# Antibody replacements against an anti-sigma factor antagonist

The target is the anti-sigma factor antagonist from Actinomycetes.

Target sequence: MTPAGEIDHDTGQALRQTLDASSGAPRPRIVVDLSRVTFMDSTGINIFIAAHRNLTEADGWIRLAAPGEAVMRTLQIVGVDAVIDCRETLHQALSD

Starting antibody Fv, numbered sequentially along each chain: VH: QVQLVQSGAEVKKPGASVKVSCKASGYTFTDSLLNWMRQAPGQGLEWMGWILPDSGFTTYADKFQGRVTFTLDTSISTAYMELSRLRSDDTAVYYCARSMSDSYHMLIPSIWGQGTLVTVSS VL: DVVMTQSPLSLPVTLGQPASISCRSSQSLLDNKGNNYVHWYLQKPGQSPQLLIYENSNRFSGVPDRFSGSGSGTDFTLKISRVEAEDVGVYYCMQNFQLPLTFGQGTKLEIK

The two are predicted to dock like this:
């Protein structure tokens, strides 16, 4: 899936709903393409942490792909990249 | 009126643990990072880590990893910091601080609690 | 860790005169959009720290316009255009460019 623009309190609901819908499959495997995301706050982090928990419970996984410099700094400084697999490119995230 | 009210001063012996509380009011507790800092007497400020109250996700400074635990009780808008295996050099004033409410600046501590003096002595 | 080095560590100032505090970081705090991830705090005697300036040049709510921040990359300056008695305390710079968040050693401003 490929969100774009800012992920914050006002815009995160659609992303949350899409991730929730995708987690109903058996062993769900989701790649989130962050290449078009320009900004992310605690709302985005909470969405990805919740998705990680739900997918792990269902024997699946979530990966974050191609974060821009600002988004990657947010992921690193909060410590999300130690918990959720973050890949530099979409191709890498789609590869086993 | 954003306010963070911390628990009172504590005196502990080396090897003990301490748990400091931080009660928030005047904002939605789950919307902002909550930081923990400390300041030894006559010294500068040291960041210990933060907790994301919505998810409970925690990040600890490496120096404190393994000794510090941040927890929450969201029903009473209260955060806790527990530091174990106390040493005399853990004597400090401990602060909680809410990050800025502006989503672009969520990683900047802004409103601080009044501080909690923890004294570790034999 | 990013080391934040302040100078001077002690700053006696005459009331009504300007004051200037330097902060240097051990690495650049400038991102590719031109933002500098340096922030300034004041800790008045017996009080907890209060945020003055965030991201180098933005005054926090309620902070008088006699406070300003400047600089870029690794060299930053907090200026007080006219020191008032209420400005006494210890000033800290802080960076949030990378973990851990780190503070300078502090600059104690006193009225002489």
């Amino acid at each position: 899936m490929t969100p774009a623009g800012e992920i914050d309190h006002d815009t995160g609901q659609a992303l949350r709903q899409t991730l929730d819908a995708s987690s109903g499959a058996p062993r769900p495997r989701i790649v989130v393409d962050l290449s078009r995301v320009t900004f992310m706050d605690s709302t985005g982090i909470n969405i990805f942490i919740a998705a990680h928990r739900n997918l792990t419970e269902a024997d699946g996984w979530i990966r974050l792909a191609a974060p821009g410099e600002a988004v990657m700094r947010t992921l690193q400084i909060v410590g999300v990249d130690a918990v959720i697999d973050c890949r530099e490119t979409l191709h890498q995230a789609l590869s086993d | 009126q954003v306010q963070l009210v911390q628990s009172g001063a504590e005196v502990k012996k080396p090897g003990a643990s301490v748990k400091v509380s931080c009660k928030a009011s005047g904002y939605t507790f789950t919307d902002s990072l909550l930081n923990w800092m400390r300041q030894a007497p006559g010294q500068g400020l040291e960041w210990m880590g933060w907790i994301l109250p919505d998810s409970g996700f925690t990040t600890y400074a490496d120096k404190f990893q393994g000794r510090v635990t941040f927890t929450l009780d969201t029903s009473i808008s209260t955060a806790y910091m527990e530091l174990s295996r106390l040493r005399s050099d853990d004597t400090a004033v401990y602060y909680c601080a809410r990050s800025m409410s502006d989503s672009y600046h969520m990683l900047i501590p802004s409103i601080w609690g009044q501080g909690t003096l923890v004294t570790v002595s034999s | 860790d990013v080391v934040m080095t302040q100078s001077p560590l002690s700053l006696p100032v005459t009331l009504g005169q300007p004051a200037s505090i330097s902060c240097r970081s051990s690495q650049s705090l400038l991102d590719n959009k031109g933002n500098n991830y340096v922030h300034w705090y004041l800790q008045k005697p017996g009080q907890s720290p209060q945020l003055l300036i965030y991201e180098n040049s933005n005054r926090f709510s309620g902070v008088p316009d006699r406070f300003s921040g400047s600089g870029s990359g690794t060299d930053f300056t907090l200026k007080i255009s006219r020191v008032e008695a209420e400005d006494v305390g210890v000033y800290y710079c802080m960076q949030n460019f990378q973990l851990p968040l780190t503070f300078g050693q502090g600059t104690k401003l006193e009225i002489k």

All structures and binding outcomes here are predictions from a modelled interface, not measurements.

## Heavy M106F and light F97Y

How does the starting design respond to heavy M106F and light F97Y?

Predicted binding is stronger, and this mutant becomes the incumbent. Heavy Phe106 keeps methionine's contacts with target Asp41 and Ser42 and also reaches Thr74 and Val78, while light residue 97 still only grazes target Arg73 and Ile77. The ring at heavy 106 may fill its space better, but neither replacement is tested alone.

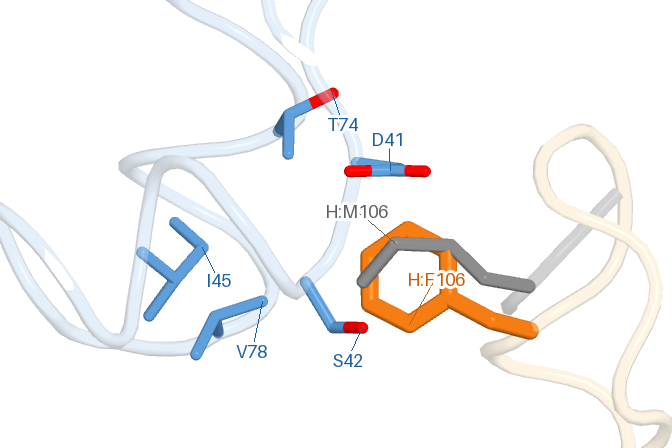
Heavy M106F, with the old side chain gray, the new one orange, and target Asp41, Ser42, Ile45, Thr74 and Val78 blue. Only one of the repeated predictions is pictured each time, with dashes for its possible hydrogen bonds; the discussion ignores those that don't recur across predictions.

## Heavy W50F and F106Q

What follows when heavy W50F shrinks one ring and heavy F106Q trades another for an amide?

The mutant scores far below the incumbent. Heavy Trp50 ordinarily rests against target Ile77 and Val78, and heavy Phe106 also meets Val78. Poorer coverage of this nonpolar patch is a plausible cause, though the mutant cannot be placed reliably on the target.

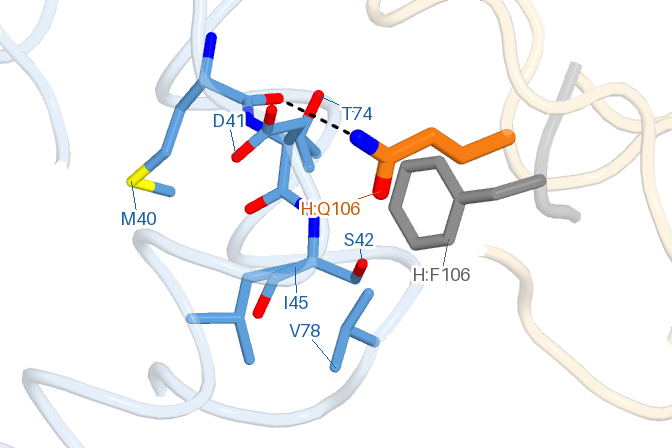
Heavy F106Q near target Asp41, Ser42, Thr74 and Val78.

## Heavy G56I and S103P

Do heavy G56I and S103P, which both restrict the backbone, change the prediction?

The score is about level, so the incumbent stays. Heavy Ile56 makes a backbone hydrogen bond to target Arg53, which glycine hardly touches. Heavy Pro103 still lies against target Phe39 and Asp41 but loses serine's hydrogen bond to Asp41. These changes may cancel, or each may matter little.

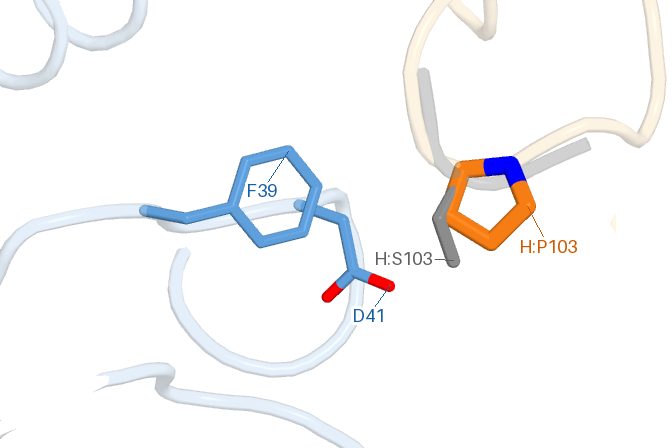
Heavy S103P beside target Phe39 and Asp41.

## Heavy S55A and light N32S

Where do the smaller side chains of heavy S55A and light N32S leave the design?

It roughly ties with the incumbent and is not kept. Heavy Ala55 loses the hydroxyl's bond to target Asn46 but retains the packing and the backbone bonds to Asn46 and Arg53. Heavy Asp54 gains a hydrogen bond to target Asn46, perhaps compensating. Light Ser32 preserves the bond to target Glu69 and adds a backbone one.

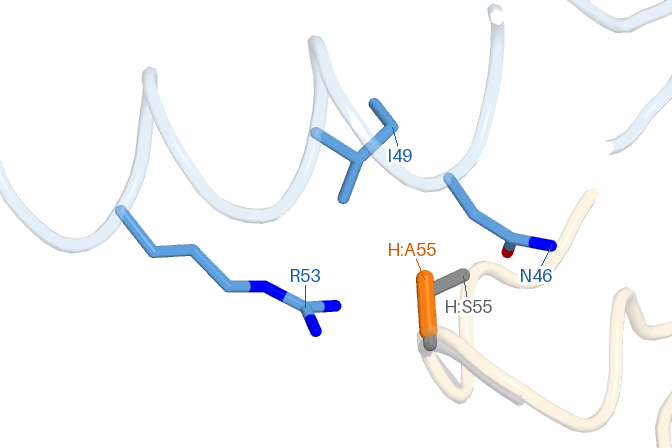
Heavy S55A with target Asn46, Ile49 and Arg53.

## Heavy F57R and light Y37F

What is the effect of adding a charge with heavy F57R and removing a hydroxyl with light Y37F?

The result is a large predicted loss. In the incumbent, heavy Phe57 nestles among target Ile49, Val78, Gly79, Val80 and Val83, and light Tyr37 leans on target Arg73. Burying arginine in such nonpolar surroundings is probably costly, but no dependable pose emerges, and the light replacement may contribute.

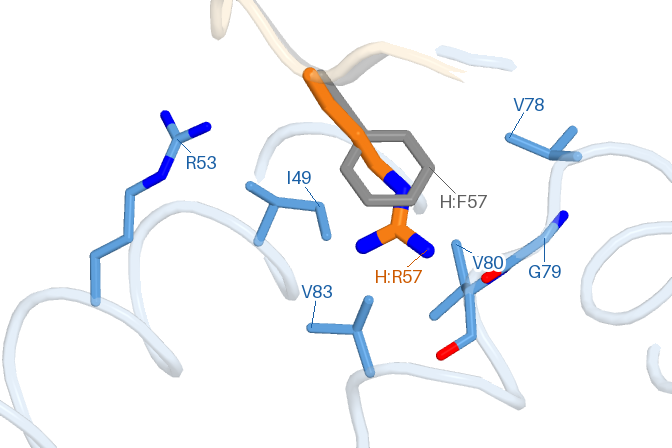
Heavy F57R laid onto the incumbent's pose, near target Ile49, Val78, Val80 and Val83.

## Heavy G56M and light Y97I

How does a mutant with heavy G56M and light Y97I compare?

Predicted binding is essentially unchanged, and the incumbent remains. Before and after, heavy residue 56 only brushes target Arg53, as light residue 97 does target Arg73 and Ile77. Both appear peripheral enough to accept different side chains.

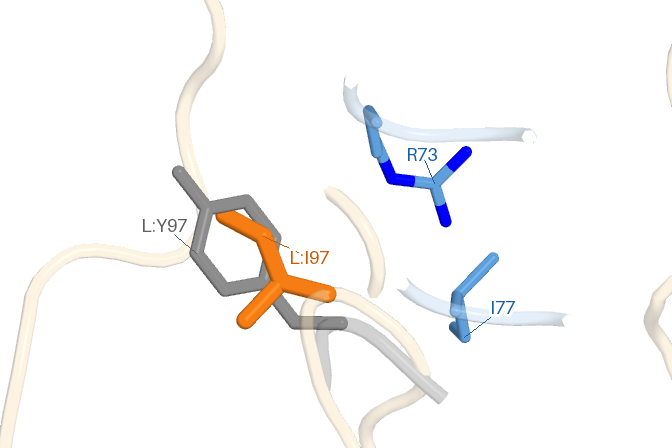
Light Y97I beside target Arg73 and Ile77.

## Heavy F57Y and light N96D

What happens when heavy F57Y adds a hydroxyl and light N96D introduces an acid?

This mutant is far inferior by the score. Its placement is uncertain, so any explanation rests on the incumbent's contacts. Tyrosine could push a polar group into the hydrophobic surroundings of heavy Phe57, while aspartate could disturb the loop where light Asn96 makes a backbone hydrogen bond to target Arg73.

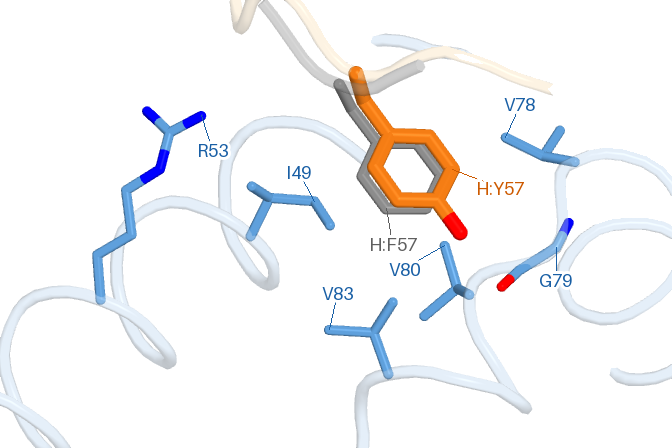
Heavy F57Y among target Ile49, Val78, Gly79, Val80 and Val83.

## Heavy D54T and F106T

How do the threonines of heavy D54T and F106T fare?

They come out far behind in the prediction. In the incumbent, heavy Asp54 touches target Asn46, and heavy Phe106 spans target Asp41, Ser42, Thr74 and Val78. Threonine is probably too short to cover that span, although the model yields no trustworthy arrangement and either replacement could be responsible.

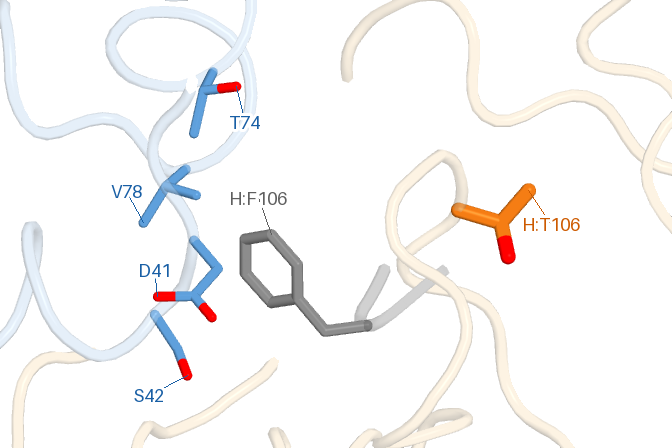
Heavy F106T laid onto the incumbent's pose, with target Asp41, Ser42, Thr74 and Val78.

## Heavy Y104D and light N96S

What does pairing heavy Y104D with light N96S do?

Predicted binding is weaker. Heavy Tyr104 packs against target Phe39, whereas aspartate scarcely reaches it and is a poor chemical match for an aromatic ring. Light Ser96 loses the backbone bond to target Arg73 and only skims Ile77. Either loss could account for the decline.

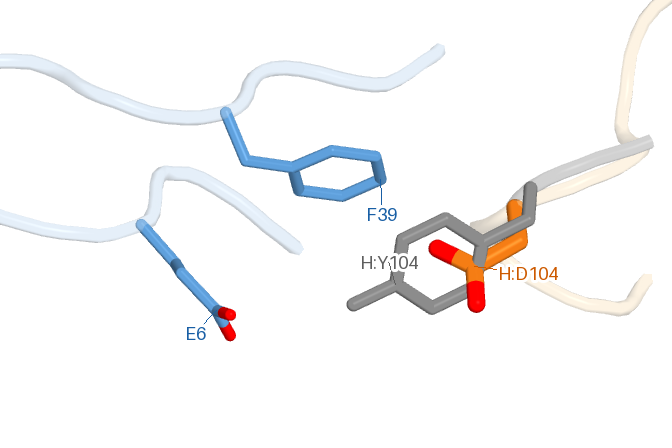
Heavy Y104D near target Glu6 and Phe39.

## Heavy S55Q and light Y97E

Does the score move with heavy S55Q and light Y97E?

It stays about the same, and neither replacement is carried forward. Heavy Gln55 keeps the backbone bonds, shifts its side-chain hydrogen bond from target Asn46 to Arg53, and adds contact with target Ala50. Light Glu97 remains at the fringe of target Arg73, with no salt bridge despite the opposite charges.

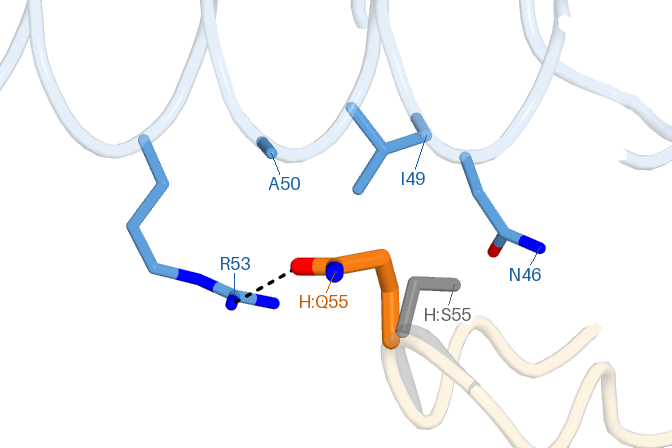
Heavy S55Q with target Asn46, Ile49, Ala50 and Arg53.

## Heavy F106W and light L99S

What comes of enlarging one side chain with heavy F106W and shortening another with light L99S?

The pair brings a predicted gain and becomes the new incumbent. Heavy Trp106 holds target Asp41, Ser42 and Val78 while exchanging Thr74 for the more hydrophobic Ile45. Light Ser99 still meets target Ile77. Elsewhere, light Lys33 gains a hydrogen bond to the backbone of target Thr38, and light Tyr97 settles against target Arg73. The benefit could stem from either replacement, directly or through these adjustments.

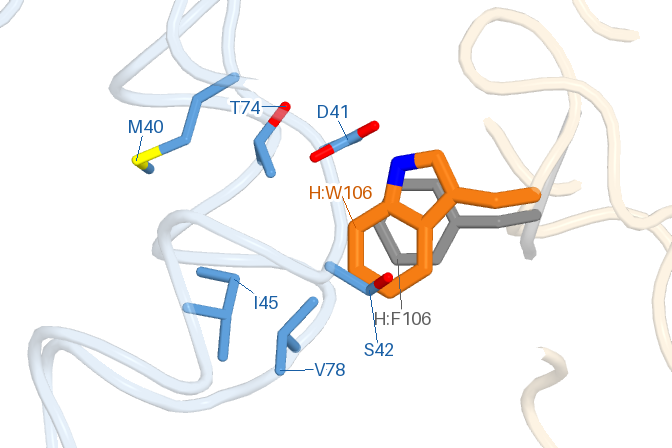
Heavy F106W among target Asp41, Ser42, Ile45, Thr74 and Val78.

## Heavy W106F and light Y97F

With light Ser99 in place, how do heavy W106F and light Y97F compare?

They score about level with the incumbent, which is retained. Heavy Phe106 touches target Thr74 in place of Ile45 and Val78, and light Phe97 keeps the contact with target Arg73. Either ring therefore seems adequate at heavy 106, a caution against crediting the previous gain to tryptophan alone.

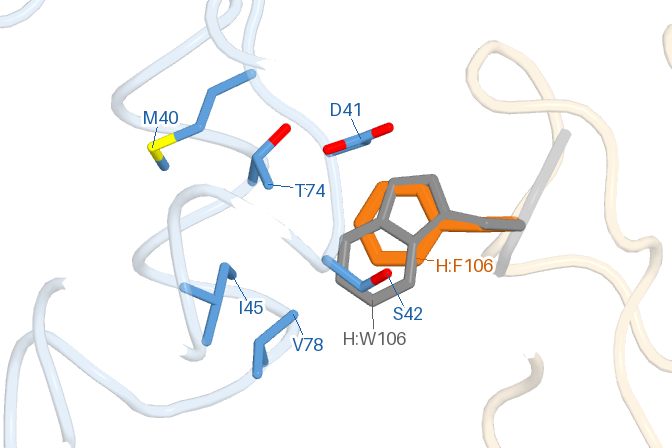
Heavy W106F near target Asp41, Ser42, Ile45, Thr74 and Val78.

## Heavy T59S and light Y37H

How does the design take heavy T59S together with light Y37H?

The prediction hardly shifts, and the incumbent stands. Heavy Ser59 has a hydroxyl, like threonine, and maintains the hydrogen bond to the backbone of target Val78. Light His37 gives up tyrosine's hydrogen bond and close packing with target Arg73. The contacts do not explain why that costs so little.

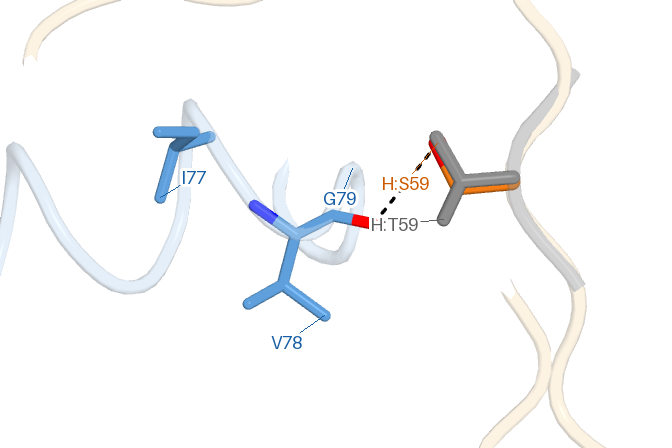
Heavy T59S beside target Ile77, Val78 and Gly79.

## Light K33E and Y97F

What results from the charge reversal light K33E combined with light Y97F?

Predicted binding is much the same, so neither is adopted. Light Glu33 loses lysine's bond to the backbone of target Thr38 and finds no lasting partner, while light Phe97 stays against target Arg73. That bond and the tyrosine hydroxyl both appear dispensable.

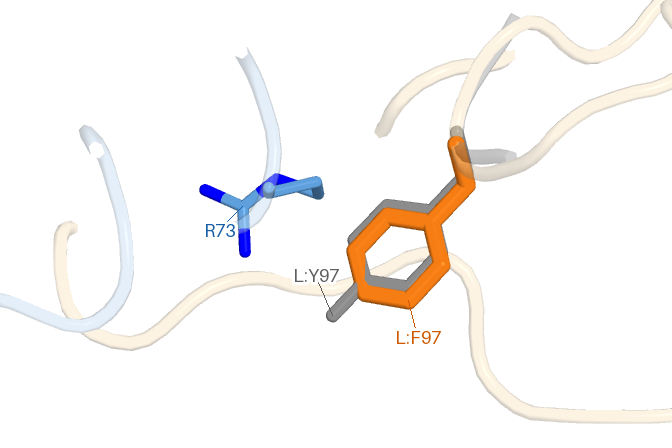
Light Y97F next to target Arg73.

## Heavy S103Y and light S99D

Where does a mutant carrying heavy S103Y and light S99D rank?

It scores far below the incumbent and adopts a different pose. Heavy residue 103 leaves target Phe39 and Asp41 for Ile49 and Val83. Light residue 99 leaves target Ile77 and hydrogen-bonds to Ser42 and Thr43, with its negative charge near target Asp41. Tyrosine's bulk or aspartate's charge may disfavor the original pose, and repulsion may burden the new one.

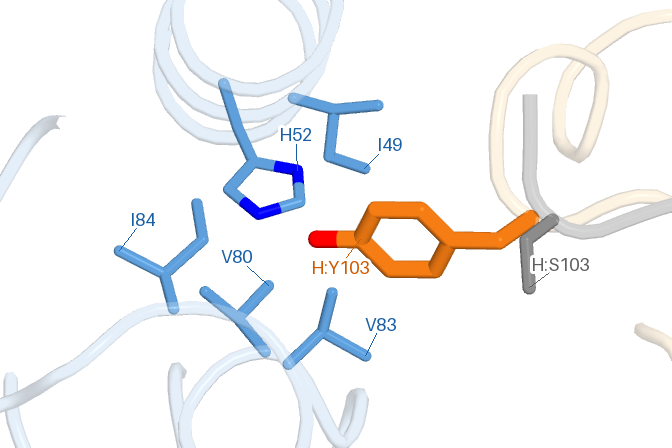
Heavy S103Y, with the old binder laid onto the new pose, near target Ile49, His52, Val80, Val83 and Ile84.

## Heavy S55G and light Y97A

What does trimming side chains through heavy S55G and light Y97A do?

The mutant comes out behind in the prediction. Heavy Gly55 loses serine's hydrogen bonds to target Asn46 and Arg53 and its packing on Asn46 and Ile49. Since alanine and glutamine keep the backbone bonds, glycine's flexibility may be at fault. However, light Ala97 also loosens its contact with target Arg73, and light Tyr37 loses its bond there. New contacts, including a bond from light Asn96 to that arginine, apparently do not compensate.

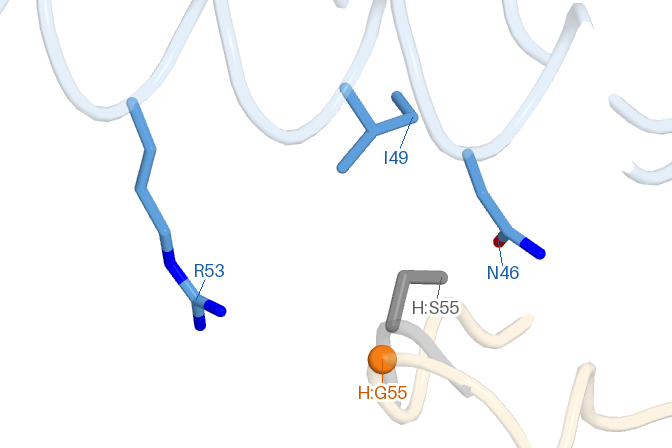
Heavy S55G with target Asn46, Ile49 and Arg53.

## Heavy M106W with light F97Y and L99S

The best design overall carries heavy M106W, light F97Y and light L99S. It scores far above the start, and its interface is predicted with moderate confidence.

Final sequence: VH: QVQLVQSGAEVKKPGASVKVSCKASGYTFTDSLLNWMRQAPGQGLEWMGWILPDSGFTTYADKFQGRVTFTLDTSISTAYMELSRLRSDDTAVYYCARSMSDSYHWLIPSIWGQGTLVTVSS VL: DVVMTQSPLSLPVTLGQPASISCRSSQSLLDNKGNNYVHWYLQKPGQSPQLLIYENSNRFSGVPDRFSGSGSGTDFTLKISRVEAEDVGVYYCMQNYQSPLTFGQGTKLEIK

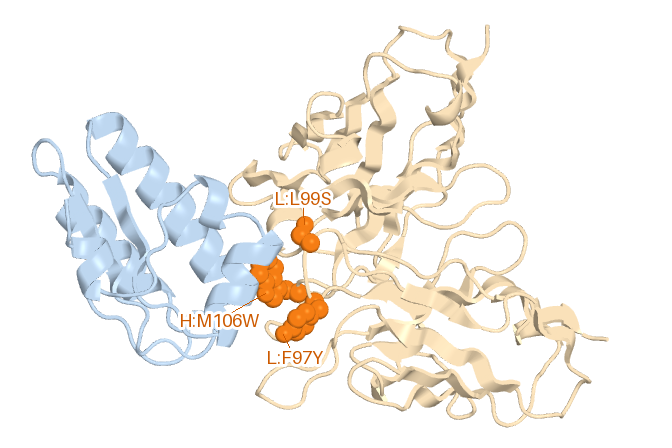
The final complex, with the target pale blue, the binder pale orange and side chains that differ from the start as orange spheres.

## What this target wants from a binder

The predictions favor aromatic side chains against the target's nonpolar helical surface: heavy Trp50 on target Ile77 and Val78, heavy Phe57 among target Ile49, Val78, Val80 and Val83, and tryptophan or phenylalanine at heavy 106, extending from target Asp41 and Ser42. They also favor heavy Tyr104 against the target's loop residue Phe39.

Around this core, the favored designs keep backbone hydrogen bonds from heavy 55 to target Asn46 and Arg53, which serine, alanine and glutamine all supply. They have a hydroxyl at heavy 59, a compact residue at heavy 103 and asparagine at light 96, and the best has serine at light 99. Heavy 56 and light 32, 33, 37 and 97 allow some variety.

Because the replacements come in pairs, individual blame remains an inference. With that limit, the predictions argue against arginine or tyrosine at heavy 57, glutamine or threonine at heavy 106, a smaller ring at heavy 50, bulk at heavy 103, aspartate at heavy 104 or light 96 or 99, and glycine at heavy 55 combined with alanine at light 97.